Student: How does a nanobody grip a largely helical surface where charges of both signs lie among aromatic and aliphatic side chains? The target is an S-type pyocin domain-containing protein from Gammaproteobacteria.

Target: MTLSGSRQIPGWSQCIFTLIVLMVKRHTRRFGELEDNKLMIERLEKILTNKLTATDIDKRFYTHEIRELERYRMLGIPDDVNDKSVWNDAHTATLEDFKINEKTQPLYTSEAEDAYIKAELKNSLGSK

Starting nanobody: QVQLVESGGGLVQAGGSLRLSCAASRRLDDFFSVAWFRQAPGKEREFVAKILLRVDFTTYGDSVKGRFTISRDKGKNTVYLQMDSLKPEDTAVYYCAATRSRYGKYDSDDWNYWGQGTQVTVSS

Computed backbone of the complex, before any changes:
């Protein structure tokens, strides 16, 4: 489902996107506080309030995260549990569903990727 | 189906050097990062180094920083660990690990694919 376009979206579409953002937050929270996810979620909140227009990267991100959450739920994993044994299979299957090559079709903006790298640098300088 | 195969382990005198290799059965750019871990007898696996494959950004454990260098060969699907100024405390089985996840940190549980390990023994 796409929320982008040149036309005004009806109010019920805003309600649906609010649920999308809440589901993305729920899923990403299970993995802890990661700077790339934080920046992507900030983008989605701006999109929800019409302060930012969604790009293809934003749409790939939230679509992927929601489908991946659904996979966790189908496997019986509670929403607040990080089951590390499940992640790789769920992530890979979700990419295959949408035929995404992460190398050429990123799920994260360059700013979010930079934020991840800066956090890794800070951790390596300050010990683990 | 992913396979990681370590090689290059052996016996070396303190102060010496070894270079470990991790050959992957798939293209390295299918992974987000690759790491080396090590395990001495009776101890838990310890993080040694990791490389973020998209940008070749490297991170090291405190005990090896400045002595070990992780790198990769883009043409051979191989990640290396250059180990210099070796100490008896570096004696361990060294494991290569990989993940497609941005969540791979310093715990062995963060990593999805593992090799069988290669023994490194540093004599005094």
């Amino acid at each position: 489902m796409t929320l982008s376009g040149s036309r005004q979206i009806p109010g019920w579409s805003q309600c649906i996107f609010t649920l999308i953002v809440l589901m993305v937050k729920r899923h990403t929270r299970r993995f802890g506080e990661l700077e790339d996810n934080k920046l992507m979620i900030e983008r989605l909140e701006k999109i929800l309030t019409n302060k930012l227009t969604a790009t293809d990267i934003d749409k790939r991100f939230y679509t992927h995260e929601i489908r991946e959450l659904e996979r966790y739920r189908m496997l019986g994993i509670p929403d607040d549990v990080n089951d590390k044994s499940v992640w790789n299979d769920a992530h890979t299957a979700t990419l295959e569903d949408f035929k995404i090559n992460e190398k050429t079709q990123p799920l994260y903006t360059s700013e979010a990727e930079d934020a991840y790298i800066k956090a890794e640098l800070k951790n390596s300088l300050g010990s683990k | 189906q992913v396979q990681l195969v370590e090689s290059g382990g052996g016996l070396v005198q303190a102060g010496g050097s070894l270079r470990l290799s991790c050959a992957a059965s798939r293209r390295l750019d299918d992974f987000f990062s690759v790491a080396w871990f090590r395990q001495a007898p009776g101890k838990e696996r310890e993080f040694v180094a990791k490389i973020l494959l998209r940008v070749d950004f490297t991170t090291y454990g405190d005990s090896v920083k400045g002595r070990f260098t992780i790198s990769r060969d883009k043409g051979k699907n191989t990640v290396y660990l250059q180990m210099d100024s070796l100490k008896p405390e570096d004696t361990a089985v060294y494991y290569c690990a990989a993940t497609r996840s941005r969540y791979g940190k310093y715990d062995s549980d963060d990593w999805n694919y593992w090799g069988q390990g290669t023994q490194v023994t540093v004599s005094s």

Tutor: It has to cover nonpolar surface while giving partners to the charges it buries. All structures and binding changes here are computed, not measured. Numbering runs sequentially along each chain, without an antibody scheme.

Student: What does R102V in CDR3 do?

Tutor: It is predicted to be strongly deleterious. Arg102 forms salt bridges with the target's Asp36 and Glu113 and lies against its Tyr108 and Tyr116. Valine lacks both reach and charge, which may explain why this variant cannot be placed reliably.

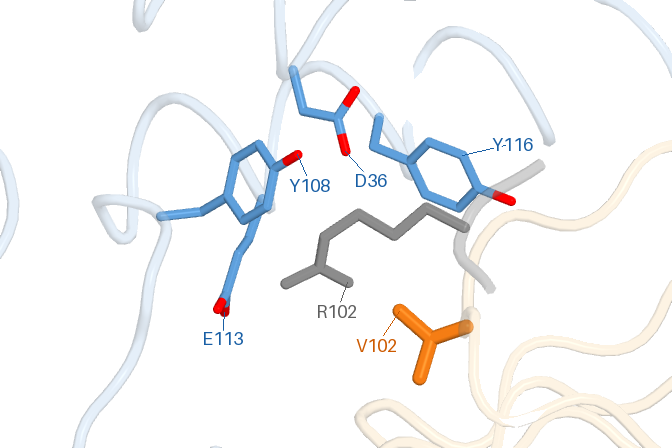
R102V overlaid on the earlier pose, with the old side chain gray, the new one orange, and target Asp36, Tyr108, Glu113 and Tyr116 blue. Each close-up shows one of several predicted models, with close polar atoms joined by dashes; the discussion ignores those that don't recur across predictions.

Student: And G104Q, in the same loop?

Tutor: It is predicted to be neutral. Glycine has no stable contact, and glutamine only grazes target Tyr116. The starting design remains our baseline.

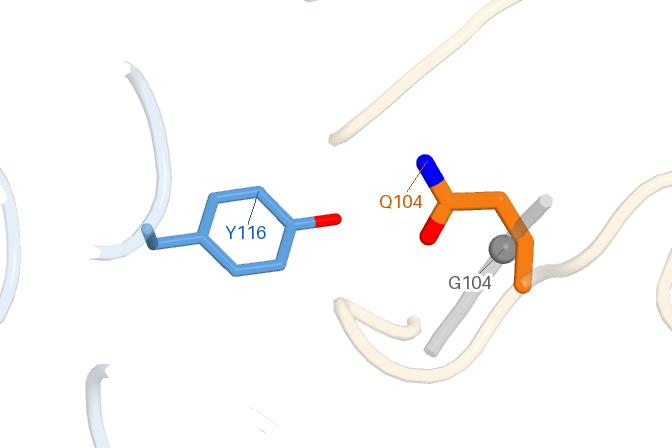
G104Q beside target Tyr116.

Student: What about R100V, also in CDR3?

Tutor: That is expected to hurt. Arg100 rests against target Trp87 and hydrogen-bonds to target Thr92. Valine's side chain cannot make that bond, and the variant's placement becomes uncertain.

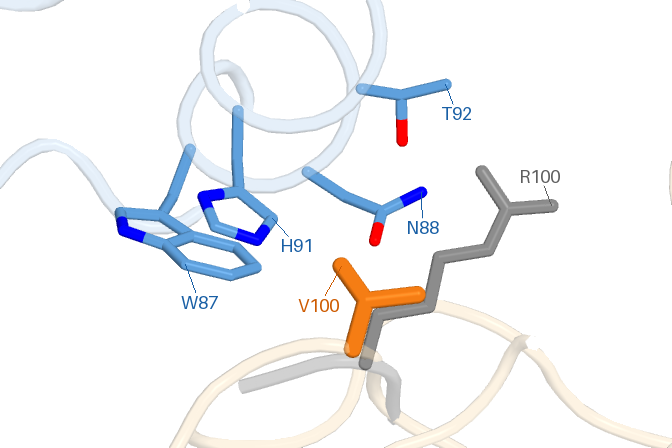
R100V with target Trp87, Asn88, His91 and Thr92.

Student: Suppose F57V in CDR2 comes with W111F in CDR3?

Tutor: Together they are expected to help, and become the baseline. Phe57 touches the target's Ile117, Glu120 and Leu121, while valine keeps only Leu121. Position 111 has no persistent contact either way, and binder Asp109 gains a salt bridge to target Lys84. Neither mutation can be credited alone.

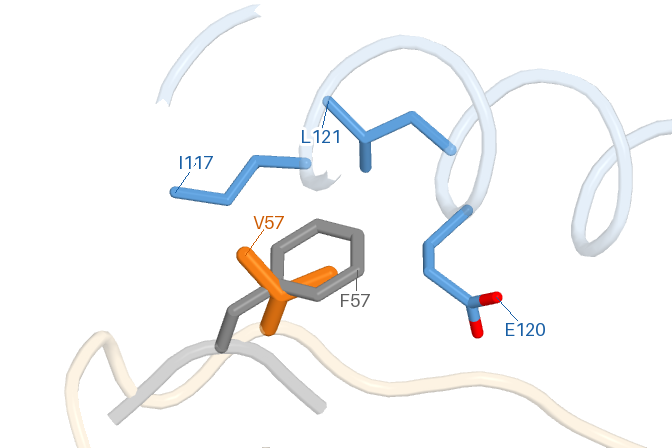
F57V with target Ile117, Glu120 and Leu121.

Student: How does F32H in CDR1 fare?

Tutor: It is predicted to be beneficial and is carried forward. Histidine keeps a ring against target Tyr116 and adds a hydrogen bond to it, a plausible source of the gain. Elsewhere, the binder's Phe47, Thr59 and Asp62 pick up contacts with target Lys128.

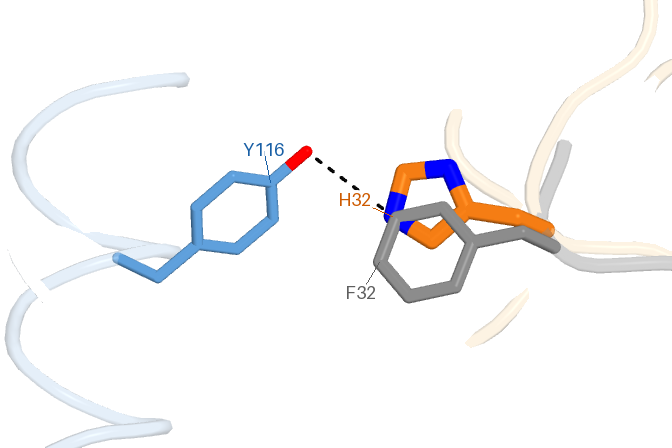
F32H beside target Tyr116.

Student: And L52E in CDR2 with Y103M in CDR3?

Tutor: The pair is expected to hurt badly. Leu52 lies against target Glu120, which could repel a glutamate. Tyr103 nestles among the target's Phe31, Leu34 and Trp87 and hydrogen-bonds to its Asn37, whereas methionine has neither ring nor hydroxyl. No dependable arrangement emerges, and either mutation could be responsible.

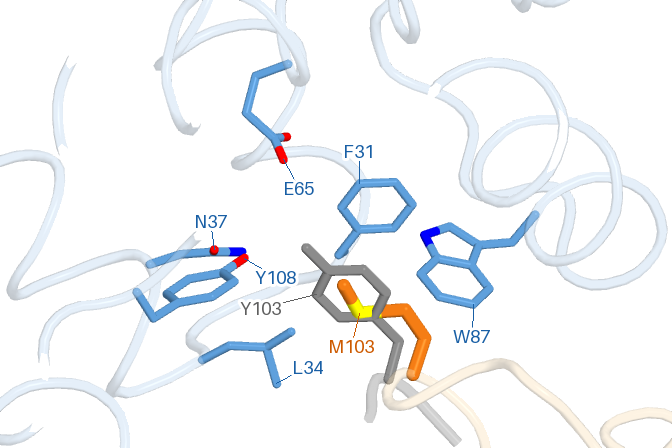
Y103M with target residues including Phe31, Leu34, Asn37 and Trp87.

Student: What happens with K105F in CDR3?

Tutor: It is predicted to be highly deleterious. Lys105 forms a salt bridge with target Glu120, which phenylalanine cannot replace. The ring may also fit poorly, but the modelled complex is too uncertain to tell.

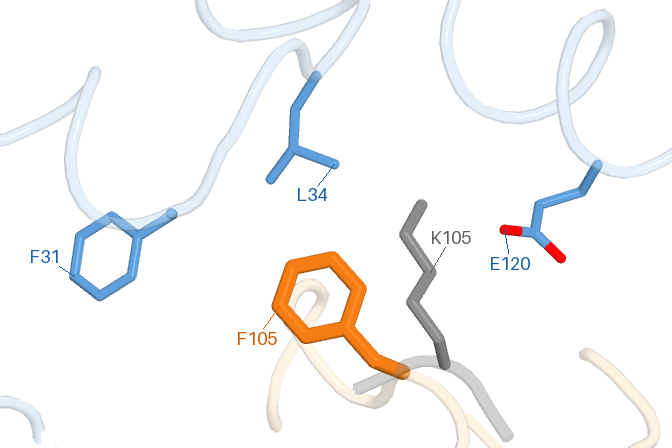
K105F with target Phe31, Leu34 and Glu120.

Student: What about R100Q?

Tutor: It is expected to hurt. In this baseline, Arg100 hydrogen-bonds to the target's Asn88 and Thr92. Glutamine keeps only Asn88, and binder Asp107 loses its salt bridge to target Lys84. Taken with valine, this suggests the position needs length or charge as well as polarity.

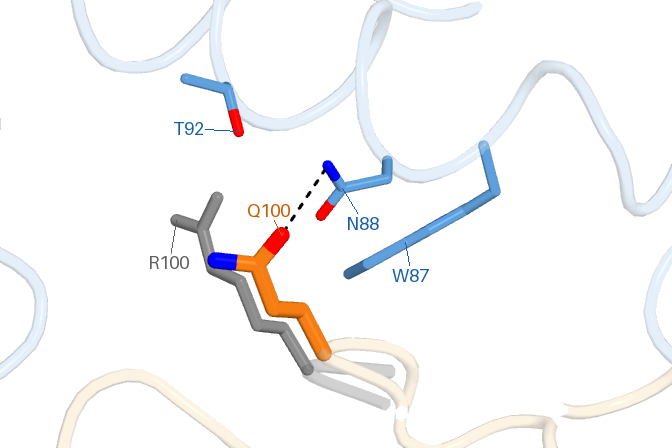
R100Q with target Trp87, Asn88 and Thr92.

Student: And T59Q in CDR2 plus D107W in CDR3?

Tutor: This variant is predicted to be strongly deleterious. Gln59 gains hydrogen bonds to target Glu120 but leaves target Lys128, and binder Asp62 loses its hydrogen bonds there too. Trp107 merely brushes target Lys84, where aspartate makes a salt bridge. The losses seem to outweigh the new bonds, though the mutations' effects cannot be separated.

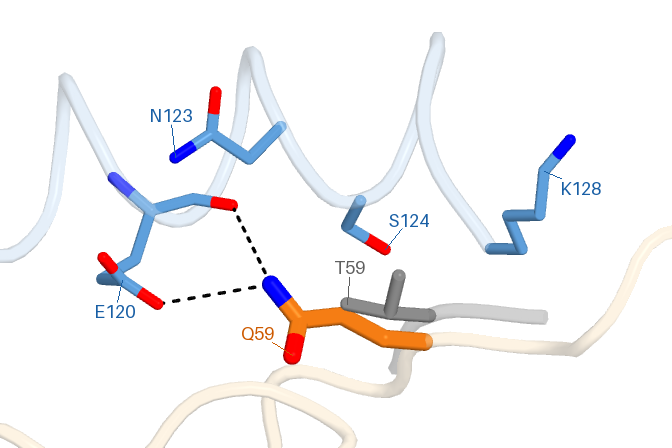
T59Q with target Glu120, Asn123, Ser124 and Lys128.

Student: How about Y103R with D107F?

Tutor: They are expected to hurt severely, leaving no trustworthy placement. One brings charge into Tyr103's largely nonpolar niche, and the other removes the carboxylate paired with target Lys84. Either or both could account for it.

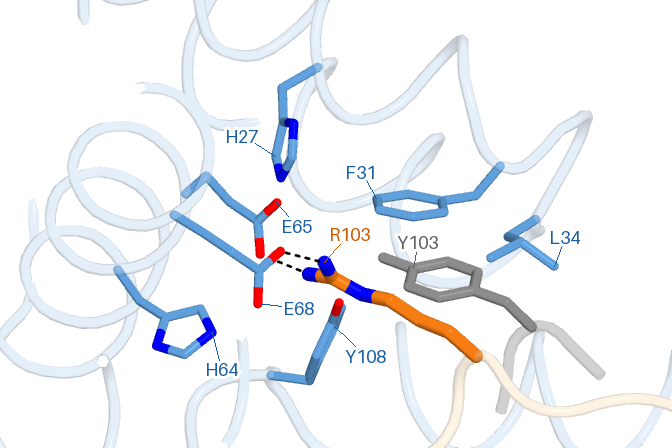
Y103R with target residues including Phe31, Leu34, Glu65 and Tyr108.

Student: What do V55P and T58A do in CDR2?

Tutor: The combination is predicted to be deleterious. Position 55 still touches target Ile117, and position 58 still skims target Ser124. However, binder Arg54 loses its salt bridge to target Glu113, and binder Asp62 loses some contact with target Lys128. Proline might distort the loop, but its effect is not isolated.

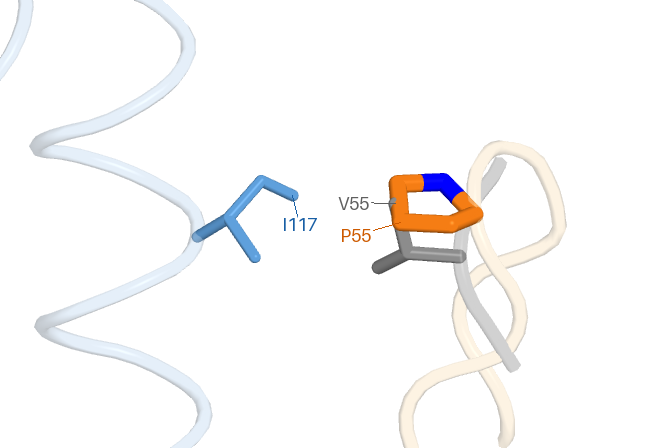
V55P beside target Ile117.

Student: And R102M?

Tutor: It is expected to hurt greatly. Here Arg102 pairs with target Asp36, hydrogen-bonds to target Tyr108 and still meets target Tyr116. Methionine is long but uncharged, and the variant finds no convincing fit, so length alone appears insufficient.

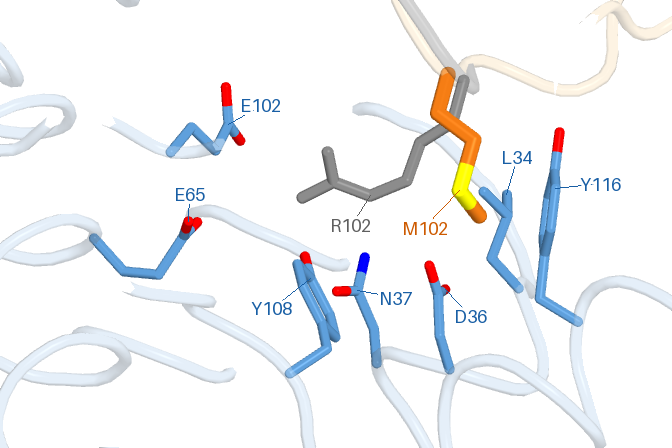
R102M overlaid on the earlier pose, near target Asp36, Tyr108 and Tyr116.

Student: What of R102I?

Tutor: That too is predicted to be strongly deleterious, with no reliable placement. Like valine and methionine, isoleucine cannot supply the salt bridge to target Asp36. All three results point to a need for arginine's charged, hydrogen-bonding tip.

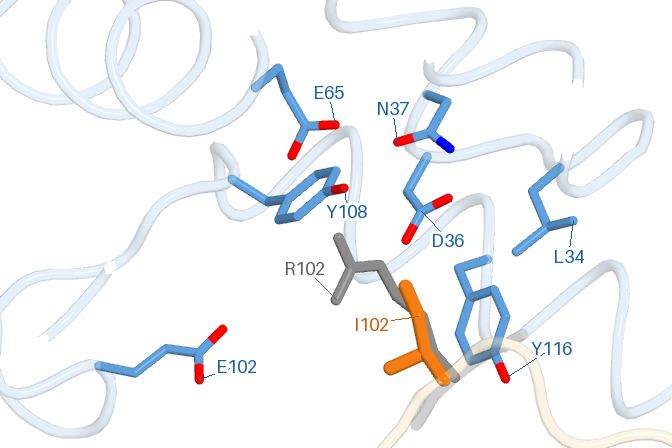
R102I overlaid on the earlier pose, near target Asp36, Tyr108 and Tyr116.

Student: How does V57L compare?

Tutor: It is predicted to be neutral, so valine stays. Leucine keeps target Leu121 and also reaches target Glu120, while the binder's Thr59 and Asp62 shed contacts. Gains and losses may cancel.

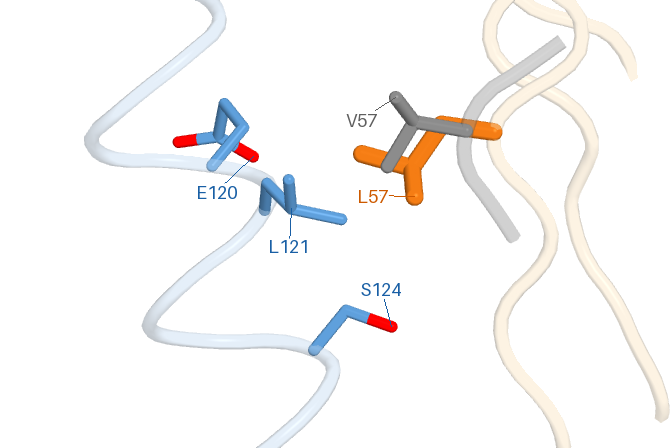
V57L with target Glu120, Leu121 and Ser124.

Student: And V55A?

Tutor: It is expected to help, and joins the baseline. Alanine retains valine's contact with target Ile117, and binder Leu52 now reaches that residue too. Perhaps the smaller side chain lets CDR2 settle closer, without proline's backbone constraint.

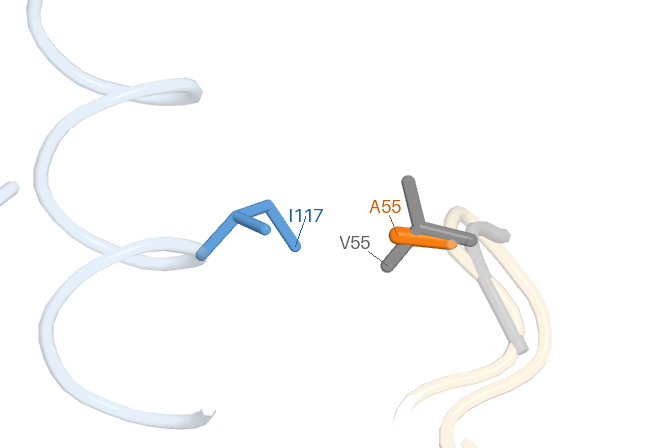
V55A beside target Ile117.

Student: Which design comes out best?

Tutor: The one carrying F32H, V55A, F57V and W111F. It is predicted to bind far better than the start, with a confidently modelled interface.

Final sequence: QVQLVESGGGLVQAGGSLRLSCAASRRLDDFHSVAWFRQAPGKEREFVAKILLRADVTTYGDSVKGRFTISRDKGKNTVYLQMDSLKPEDTAVYYCAATRSRYGKYDSDDFNYWGQGTQVTVSS

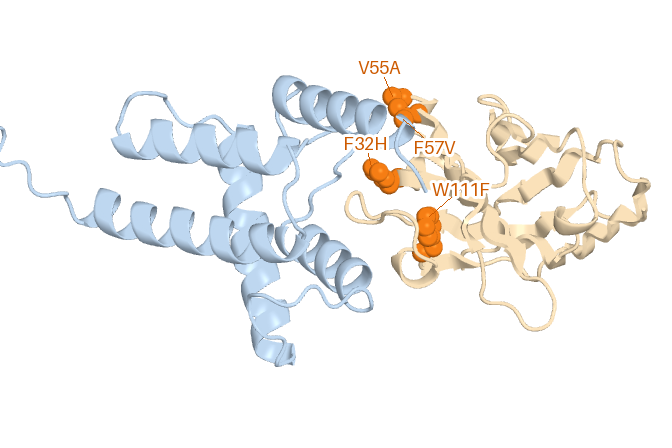
The final complex, with the target pale blue, the binder pale orange and the mutated side chains as orange spheres.

Student: So what does this target want from a binder?

Tutor: In CDR3, the predictions favor arginine at 102 facing target Asp36, and arginine at 100 reaching the target's Asn88 and Thr92. They prefer lysine to phenylalanine at 105, although its salt bridge is absent from the final model. Tyr103 in its nonpolar niche and Asp107 beside target Lys84 look worth keeping, on the evidence of paired mutations only.

In the other loops, they favor a hydrogen-bonding ring at 32 against target Tyr116, and aliphatic side chains along the target helix bearing Ile117 and Leu121: alanine at 55, valine or leucine at 57, and probably leucine at 52. Above all, they argue against trading CDR3's charged contacts for hydrophobic side chains.